Nanobody substitutions at the surface of ribonuclease VapC

The target is the bacterial ribonuclease VapC: MRAVLDASALLALLLDEPGAQRVEEALAEGAAISAVNLAEALSKLAERGGDPKGVRDRLKREGILGEVLVVFPFTEEDALGVARLRPLTRSLGLSLGDRACLALAQRLNLPALTADASWGALSLGVAVEVVR

The starting nanobody is: QVKLEESGGGLVQAGGSLRLSCAASGSIFSINLMGWFRQAPGKEREFVADISIGRGKTYYADSVKGRFTIYRDNYKNTVYLQMNSLKPEDTAVYYCNAFILRGLKDYWGQGTQVTVSS

Predicted starting complex, target first:
Amino acid sequence: MRAVLDASALLALLLDEPGAQRVEEALAEGAAISAVNLAEALSKLAERGGDPKGVRDRLKREGILGEVLVVFPFTEEDALGVARLRPLTRSLGLSLGDRACLALAQRLNLPALTADASWGALSLGVAVEVVR
Amino acid sequence: QVKLEESGGGLVQAGGSLRLSCAASGSIFSINLMGWFRQAPGKEREFVADISIGRGKTYYADSVKGRFTIYRDNYKNTVYLQMNSLKPEDTAVYYCNAFILRGLKDYWGQGTQVTVSS
């Protein structure tokens, strides 16, 4: 498994934004996403007038969701990880969703893949890769 | 760009069969899913069936399961919808759809009318 995606990385692929190619390559090697970040990505699509159920169903039928992109539930262990990350990320103002991605990346011992360049300033002992 | 050309619609009696065809041309190598939607007068367009181009996986709306079969011919870049045991409720304009994941792009055919008389 290659990386843990945040919502911005997934959206870069789905909306064909800068970084889409690198996200597609990471998916081909296998990736993970927190259910929190999947919810965030689908919510952004809904805000743009999209159909989140239609997108989710198509991702499953194409063999993305549940195969090359594994969705992890948000657990009590993740809640502790999110809490521990709060003081380490406060200066960047990372959201609960951002910290859910990082907590999952830490416990899976995988890099976090994001389209948010501000994450490049993090020093957390787990690799962060910015796709833009 | 992807162009879709549908054929095979028409008038049929209840219990009858029709086969719809959709030929894709243009930038076809990026297509992830091909399938069919339908729209009856006064209703919203609804999903009928699709097939994953790379994997061959098929999916059907509950209302057509067991009666409709979707399949493809790789050499002709064509997807077919075999519609059996047709009911008046299947009366609609049927639209071919091609979907590209990167960019969430949808391409649509012009539609073909299917009319099922009772």
């Amino acid at each position: 498994m290659r990386a843990v995606l945040d919502a911005s990385a997934l959206l870069a692929l789905l909306l064909d934004e800068p970084g889409a190619q690198r996200v597609e390559e990471a998916l081909a090697e296998g990736a993970a996403i927190s259910a929190v970040n999947l919810a965030e990505a689908l919510s952004k699509l809904a805000e743009r007038g999209g159909d989140p159920k239609g997108v989710r169903d198509r991702l499953k039928r194409e063999g993305i969701l549940g195969e090359v992109l594994v969705v992890f539930p948000f657990t009590e262990e993740d809640a502790l990880g999110v809490a521990r990350l709060r003081p380490l990320t406060r200066s960047l103002g990372l959201s609960l969703g951002d910290r859910a991605c990082l907590a999952l990346a830490q416990r899976l011992n995988l890099p976090a893949l994001t389209a948010d360049a501000s994450w490049g300033a993090l020093s957390l002992g787990v690799a962060v890769e910015v796709v833009r | 760009q992807v162009k879709l050309e549908e054929s095979g619609g028409g008038l049929v009696q209840a219990g009858g069969s029709l086969r719809l065809s959709c030929a894709a041309s243009g930038s076809i190598f990026s297509i992830n899913l091909m399938g069919w939607f339908r729209q009856a007068p006064g209703k919203e367009r609804e999903f009928v069936a699709d097939i994953s181009i790379g994997r061959g996986k098929t999916y059907y709306a509950d209302s057509v399961k067991g009666r409709f079969t979707i399949y493809r011919d790789n050499y002709k870049n064509t997807v077919y919808l075999q519609m059996n045991s047709l009911k008046p409720e299947d009366t609609a304009v049927y639209y071919c759809n091609a979907f590209i994941l990167r960019g969430l792009k949808d391409y649509w055919g012009q539609g073909t009318q299917v009319t099922v008389s009772s």

The site is mostly helical. The target's Arg58, Arg61 and Glu62 form a charged patch that meets all three of the binder's CDR loops. CDR3 also covers a hydrophobic surface that includes the target's Leu13, Leu14, Leu59 and Ile64, bordered by Asp16 and Glu24. Numbering runs sequentially along each chain and follows no antibody scheme. All structures and changes in binding here come from computation, with nothing measured.

The first trial is Lys105Ile, which according to the prediction makes the binder better at holding the target. This CDR3 lysine only grazes the target's Asp16, and isoleucine finds no lasting partner. Elsewhere, the binder's Arg55 settles against the target's Glu62, while its Gly103 loses a backbone hydrogen bond to the target's Leu13. These shifts do not clearly explain the gain. The variant becomes the current lead.

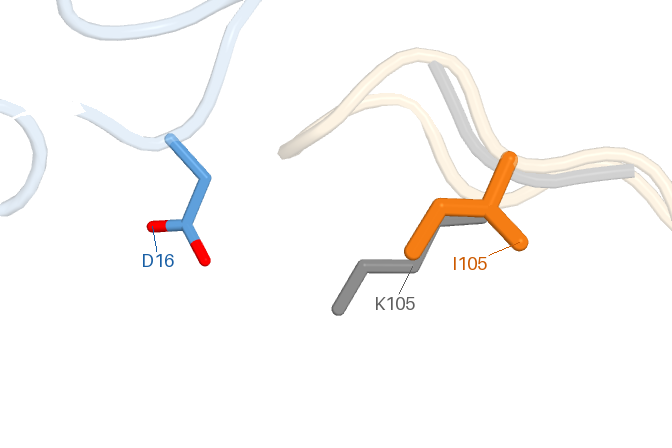
Lys105Ile near the target's Asp16, with the old side chain gray, the new one orange and the target blue. Dashes in these pictures mark polar contacts in a single prediction; the text goes by what most predictions agree on, which may be fewer bonds.

The Gly54Arg + Leu101Val variant is predicted to bind more avidly than the current lead. In CDR2, where glycine had no stable contact, Arg54 forms a salt bridge with the target's Glu62 and a hydrogen bond to its backbone. In CDR3, the shorter Val101 leaves the target's Leu14 but stays against Leu59 and Ile64, and the binder's Gly103 recovers its bond to Leu13. The new charge pair is a plausible cause, though this trial cannot separate the substitutions. Both are carried forward.

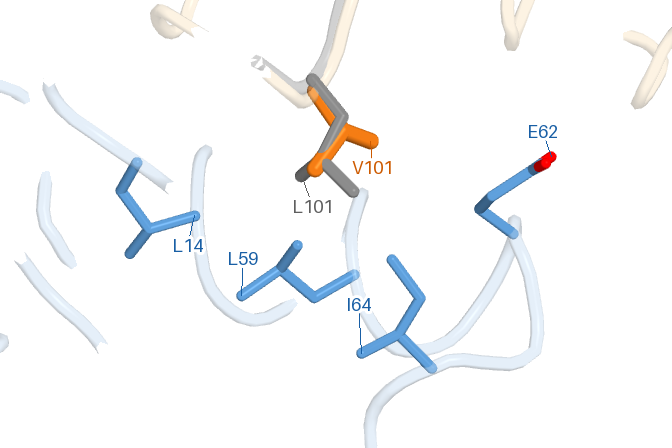
Leu101Val with the target's Leu14, Leu59, Glu62 and Ile64.

Thr58Ala, in the binder's CDR2, is predicted to strengthen binding. Neither threonine nor alanine touches the target consistently, so the contacts offer no explanation. Ala58 joins the current lead.

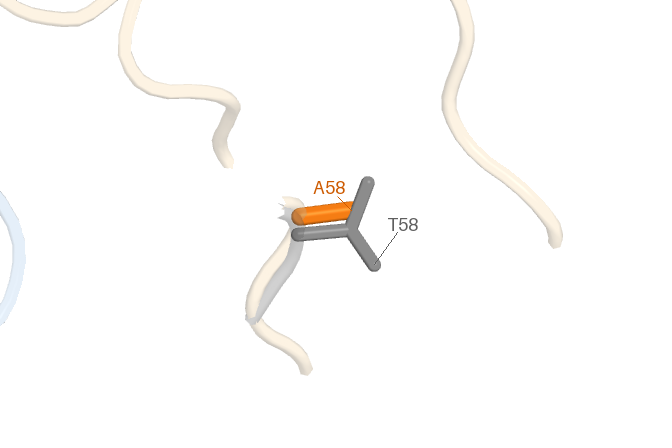
Thr58Ala, with no target residue near enough to draw.

The Arg54Val mutant is expected to bind less avidly than the current lead. Valine only brushes the target's Glu62, giving up the salt bridge and backbone hydrogen bond, and the neighbouring Arg55 loses a hydrogen bond to the backbone of the target's Arg61. Because position 54 changes alone here, this suggests that the arginine's reach and charge matter in their own right. Arg54 stays.

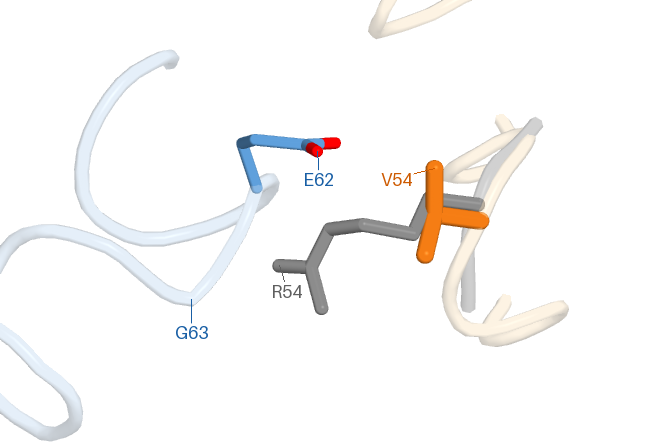
Arg54Val beside the target's Glu62 and Gly63.

Arg102Phe leaves the modelled hold on the target looser. This CDR3 arginine lies along the target's Leu13 and Ala20, forms salt bridges with Asp16 and Glu24, and hydrogen-bonds to Gln21. Phenylalanine rests against Leu13, Glu24 and Ile64 but can supply none of those polar bonds, and the backbone bond from the binder's Gly103 to Leu13 also goes. Ring packing seems a poor exchange for a positive charge at this acidic edge, and Arg102 is retained.

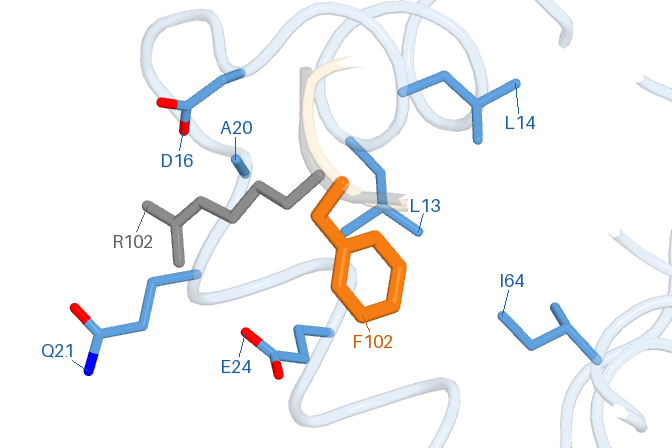
Arg102Phe among target residues including Leu13, Asp16, Gln21, Glu24 and Ile64.

By the prediction, Leu33Glu makes the binder much worse at holding the target. The CDR1 leucine sits against the target's Arg58 and Arg61. Glutamate gains a salt bridge to Arg58 and a backbone hydrogen bond to the target's Glu62, but it leaves Arg61 and brings its negative charge close to that of Glu62. The binder's Asn32 and Arg55 also lose their hydrogen bonds to this patch. Repulsion and disturbed neighbours probably outweigh the new bonds, and the leucine remains.

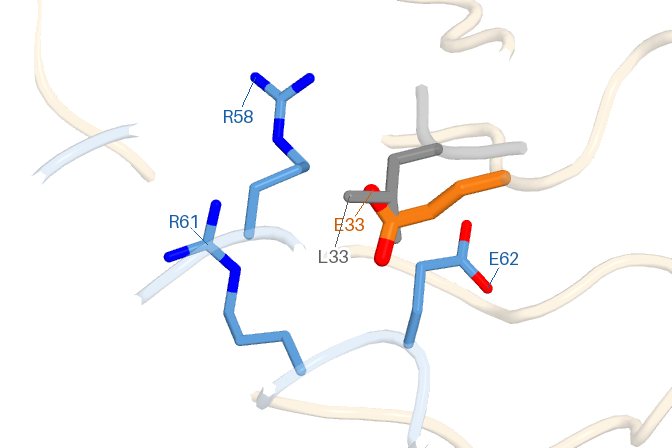
Leu33Glu with the target's Arg58, Arg61 and Glu62.

The Ser52Thr variant is expected to bind far less avidly than the current lead. This CDR2 serine hydrogen-bonds to the target's Glu62, whereas threonine, despite keeping a hydroxyl, only skims Arg61 and Glu62. The binder's Arg54 loses its bonds to Glu62, and its Leu33 comes away from Arg61. There appears to be no room for an extra methyl group, and the substitution is dropped.

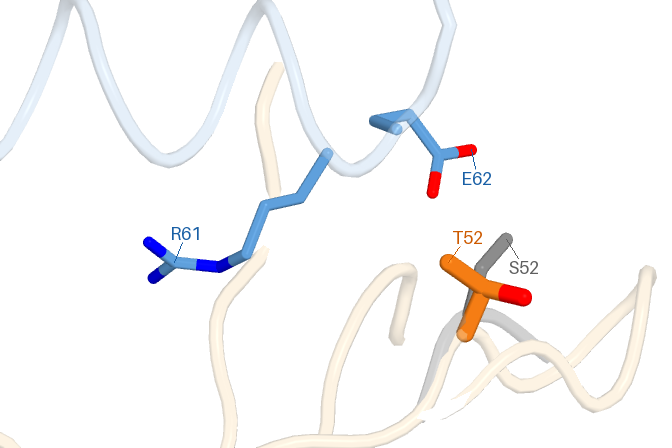
Ser52Thr beside the target's Arg61 and Glu62.

Gly103Glu, in CDR3, weakens the computed binding. Glycine makes backbone-to-backbone hydrogen bonds with the target's Leu13 and Leu14. Glutamate keeps only the Leu14 bond and presses against the like-charged Asp16. Either bulk or repulsion could be responsible, and the current lead keeps glycine.

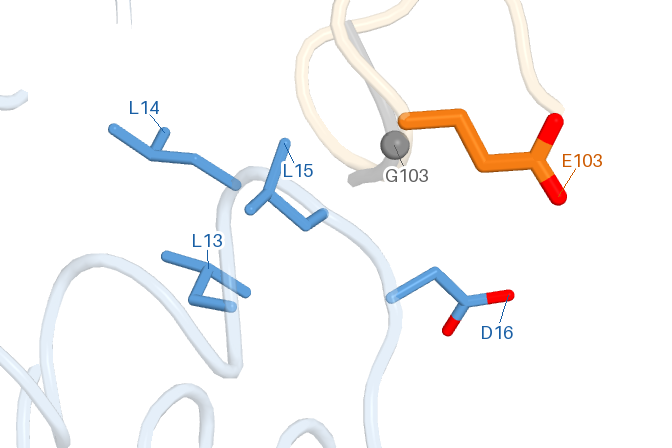
Gly103Glu with the target's Leu13, Leu14, Leu15 and Asp16.

The Ser52His mutant is computed to bind far less avidly than the current lead. Histidine still hydrogen-bonds to the target's Glu62, and adds packing and a bond to its backbone. However, the binder's Arg54 again loses its bonds to Glu62, and its Arg55 lets go of the target's Arg61 backbone. As with threonine, a larger residue seems to upset the surrounding network, so Ser52 stays.

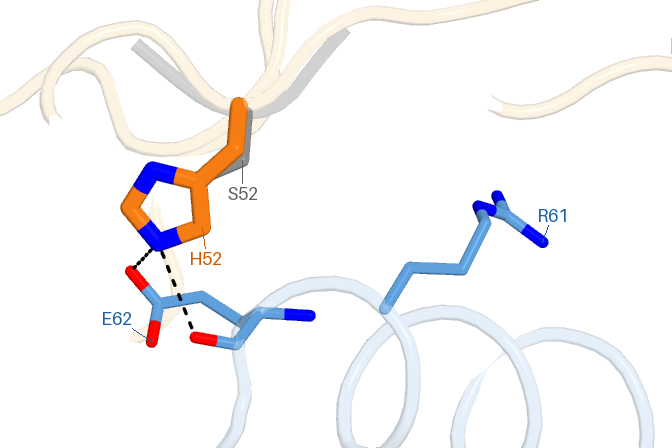
Ser52His beside the target's Arg61 and Glu62.

Gly103Ile leaves the predicted hold much looser. Isoleucine leans on the target's Asp16 and forfeits the backbone bonds to Leu13 and Leu14, while the binder's Leu104 loses its own backbone bond to Leu14. A new backbone bond from the binder's Arg102 to Asp16 apparently cannot compensate. Since isoleucine is uncharged, bulk alone seems able to disrupt this pairing. The variant is set aside.

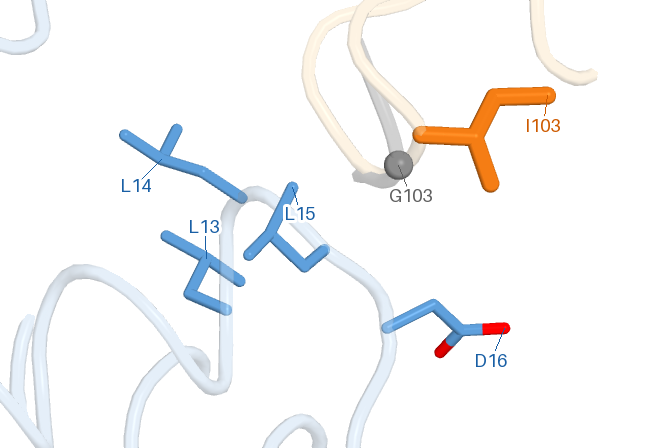
Gly103Ile with the target's Leu13, Leu14, Leu15 and Asp16.

According to the prediction, Leu33Gln + Val101Tyr makes the binder worse at holding the target. Gln33 trades leucine's packing against the target's Arg58 and Arg61 for hydrogen bonds to the Arg58 backbone and Glu62, and the binder's Asn32 loses its bond to Glu62. Tyr101 keeps valine's contacts, reaches the target's Leu13 and Glu62, and hydrogen-bonds to Glu24. The losses recall Leu33Glu, but neither substitution can be blamed alone, and neither is kept.

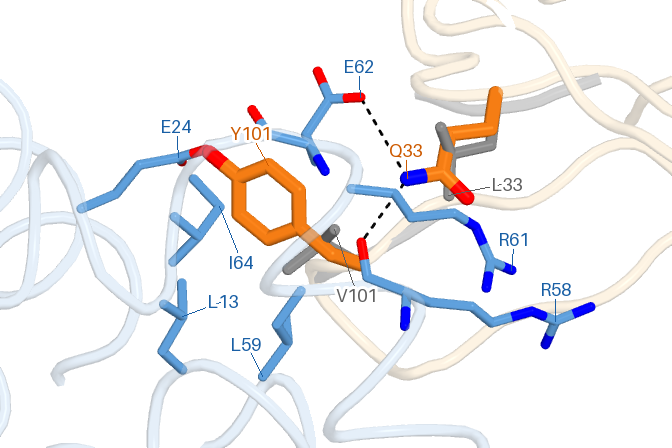
Leu33Gln + Val101Tyr with the target's Leu13, Glu24, Arg58, Leu59, Arg61, Glu62 and Ile64.

The Val101Ile variant is expected to bind about as well as the current lead. Isoleucine covers the target's Leu59 and Ile64 as valine does and also touches Glu62, while the binder's Leu33 slips off the target's Arg61. The extra carbon seems tolerated without benefit, and Val101 remains.

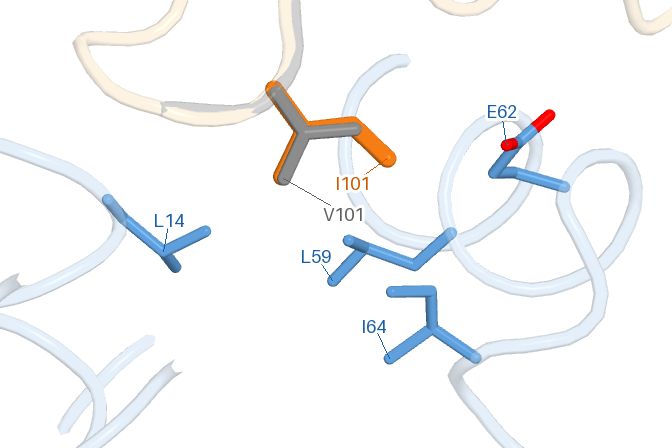
Val101Ile with the target's Leu14, Leu59, Glu62 and Ile64.

Tyr59Glu + Asp106Gln is computed to weaken binding greatly. In CDR2, Glu59 still lies against the target's Arg61, but lacks tyrosine's hydrogen bond to its backbone and forms no salt bridge in return. In CDR3, Gln106 reduces a salt bridge with the target's Arg58 to a hydrogen bond. Both losses may contribute, in unknown shares, and the pair is discarded.

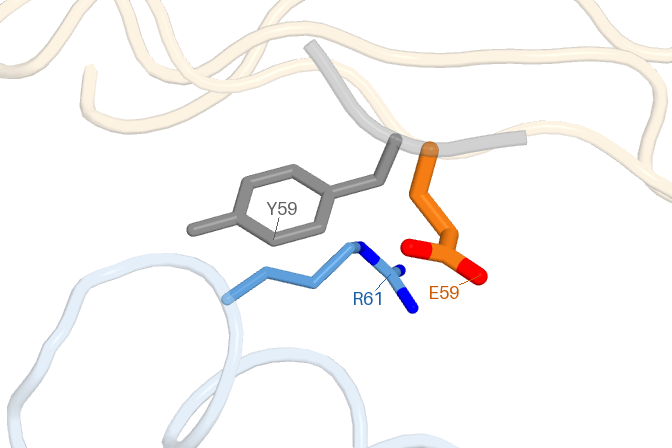
Tyr59Glu beside the target's Arg61.

The Tyr59Gln mutant is predicted to bind less avidly than the current lead. Like glutamate, glutamine keeps contact with the target's Arg61 but misses its backbone. Tyrosine's long, rigid side chain probably places the hydroxyl where that hydrogen bond can form, and Tyr59 is retained.

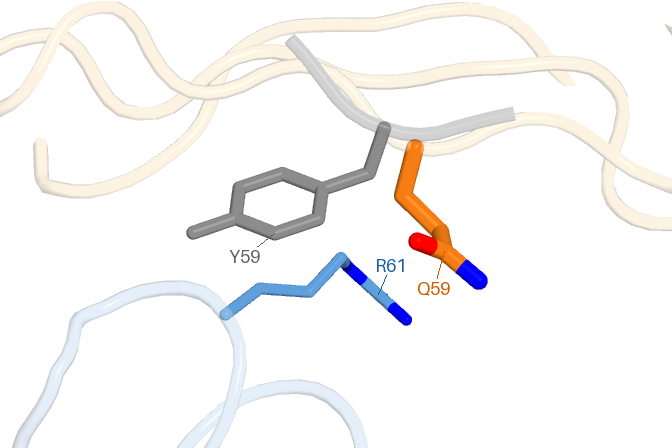
Tyr59Gln beside the target's Arg61.

Phe99Asp leaves the modelled hold far looser. The CDR3 phenylalanine rests against the target's Arg58, a natural partner for an aromatic ring. The aspartate variant yields no reliable model of the complex, so its contacts are unknown. Presumably an opposite charge cannot replace the ring's broad surface, and Phe99 stays.

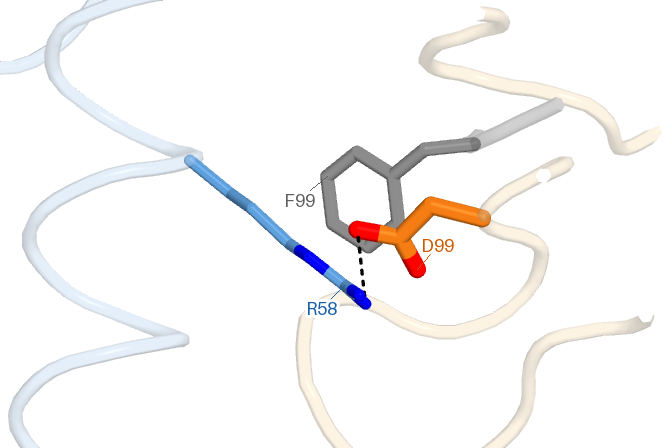
Phe99Asp with the target's Arg58.

Gly103Leu is predicted to make the binder worse at holding the target. Leucine touches the target's Leu15 and Asp16 and keeps the backbone bond to Leu14, but the bond to Leu13 is lost, as is the one from the binder's Leu104 to Leu14. Every side chain tried here costs the Leu13 bond, suggesting that the loop needs glycine's small size or flexibility. The current lead is unchanged.

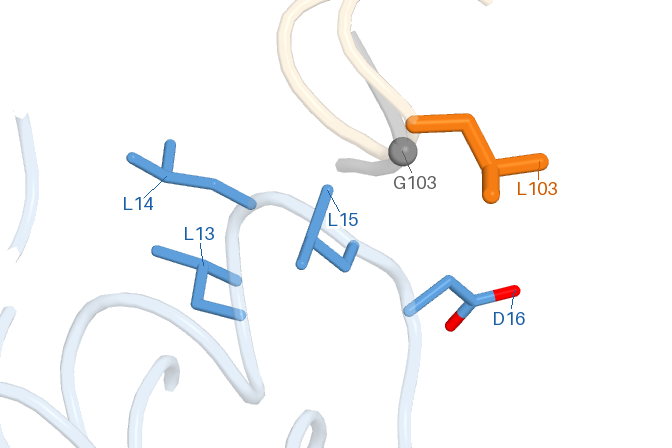
Gly103Leu with the target's Leu13, Leu14, Leu15 and Asp16.

The best design overall carries Gly54Arg + Thr58Ala + Leu101Val + Lys105Ile. It is predicted to bind far better than the starting nanobody, and its interface is modelled with confidence.

Its sequence is: QVKLEESGGGLVQAGGSLRLSCAASGSIFSINLMGWFRQAPGKEREFVADISIRRGKAYYADSVKGRFTIYRDNYKNTVYLQMNSLKPEDTAVYYCNAFIVRGLIDYWGQGTQVTVSS

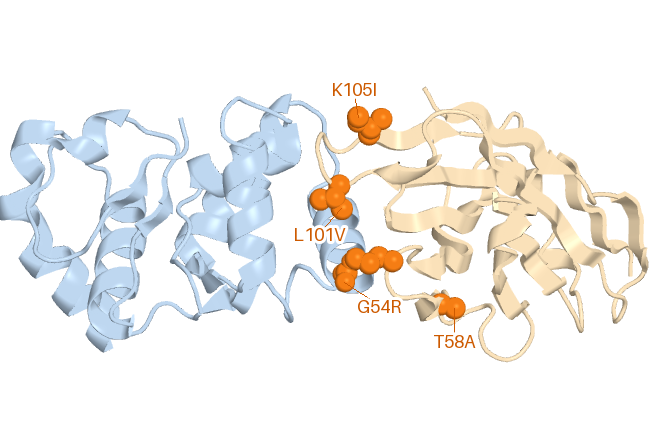
The final complex, with the target pale blue, the binder pale orange and the side chains that differ from the start as orange spheres.

The predictions favor a binder that surrounds the target's charged patch with closely fitted partners. The target's Glu62 takes a positive Arg54 and hydrogen bonds from Asn32 and a small Ser52. Its Arg61 takes an acidic Asp50 and the aromatic Phe47 and Tyr59, and its Arg58 takes Asp106, Asn97 and the Phe99 ring, with the binder's nonpolar Leu33 against both arginines. The binder's Arg55 pairs with the target's Glu67. Along CDR3, the favored pattern is valine or isoleucine at 101, arginine at 102 for the acidic edge, glycine at 103 for backbone pairing, and Leu104 on the hydrophobic surface. The binder's Ala58 and Ile105 are favored for reasons the contacts do not reveal. The predictions argue against bulk at binder positions 52 and 103, acids beside the target's Asp16 or Glu62, and giving up established salt bridges or aromatic contacts, even when the replacement makes new contacts of its own.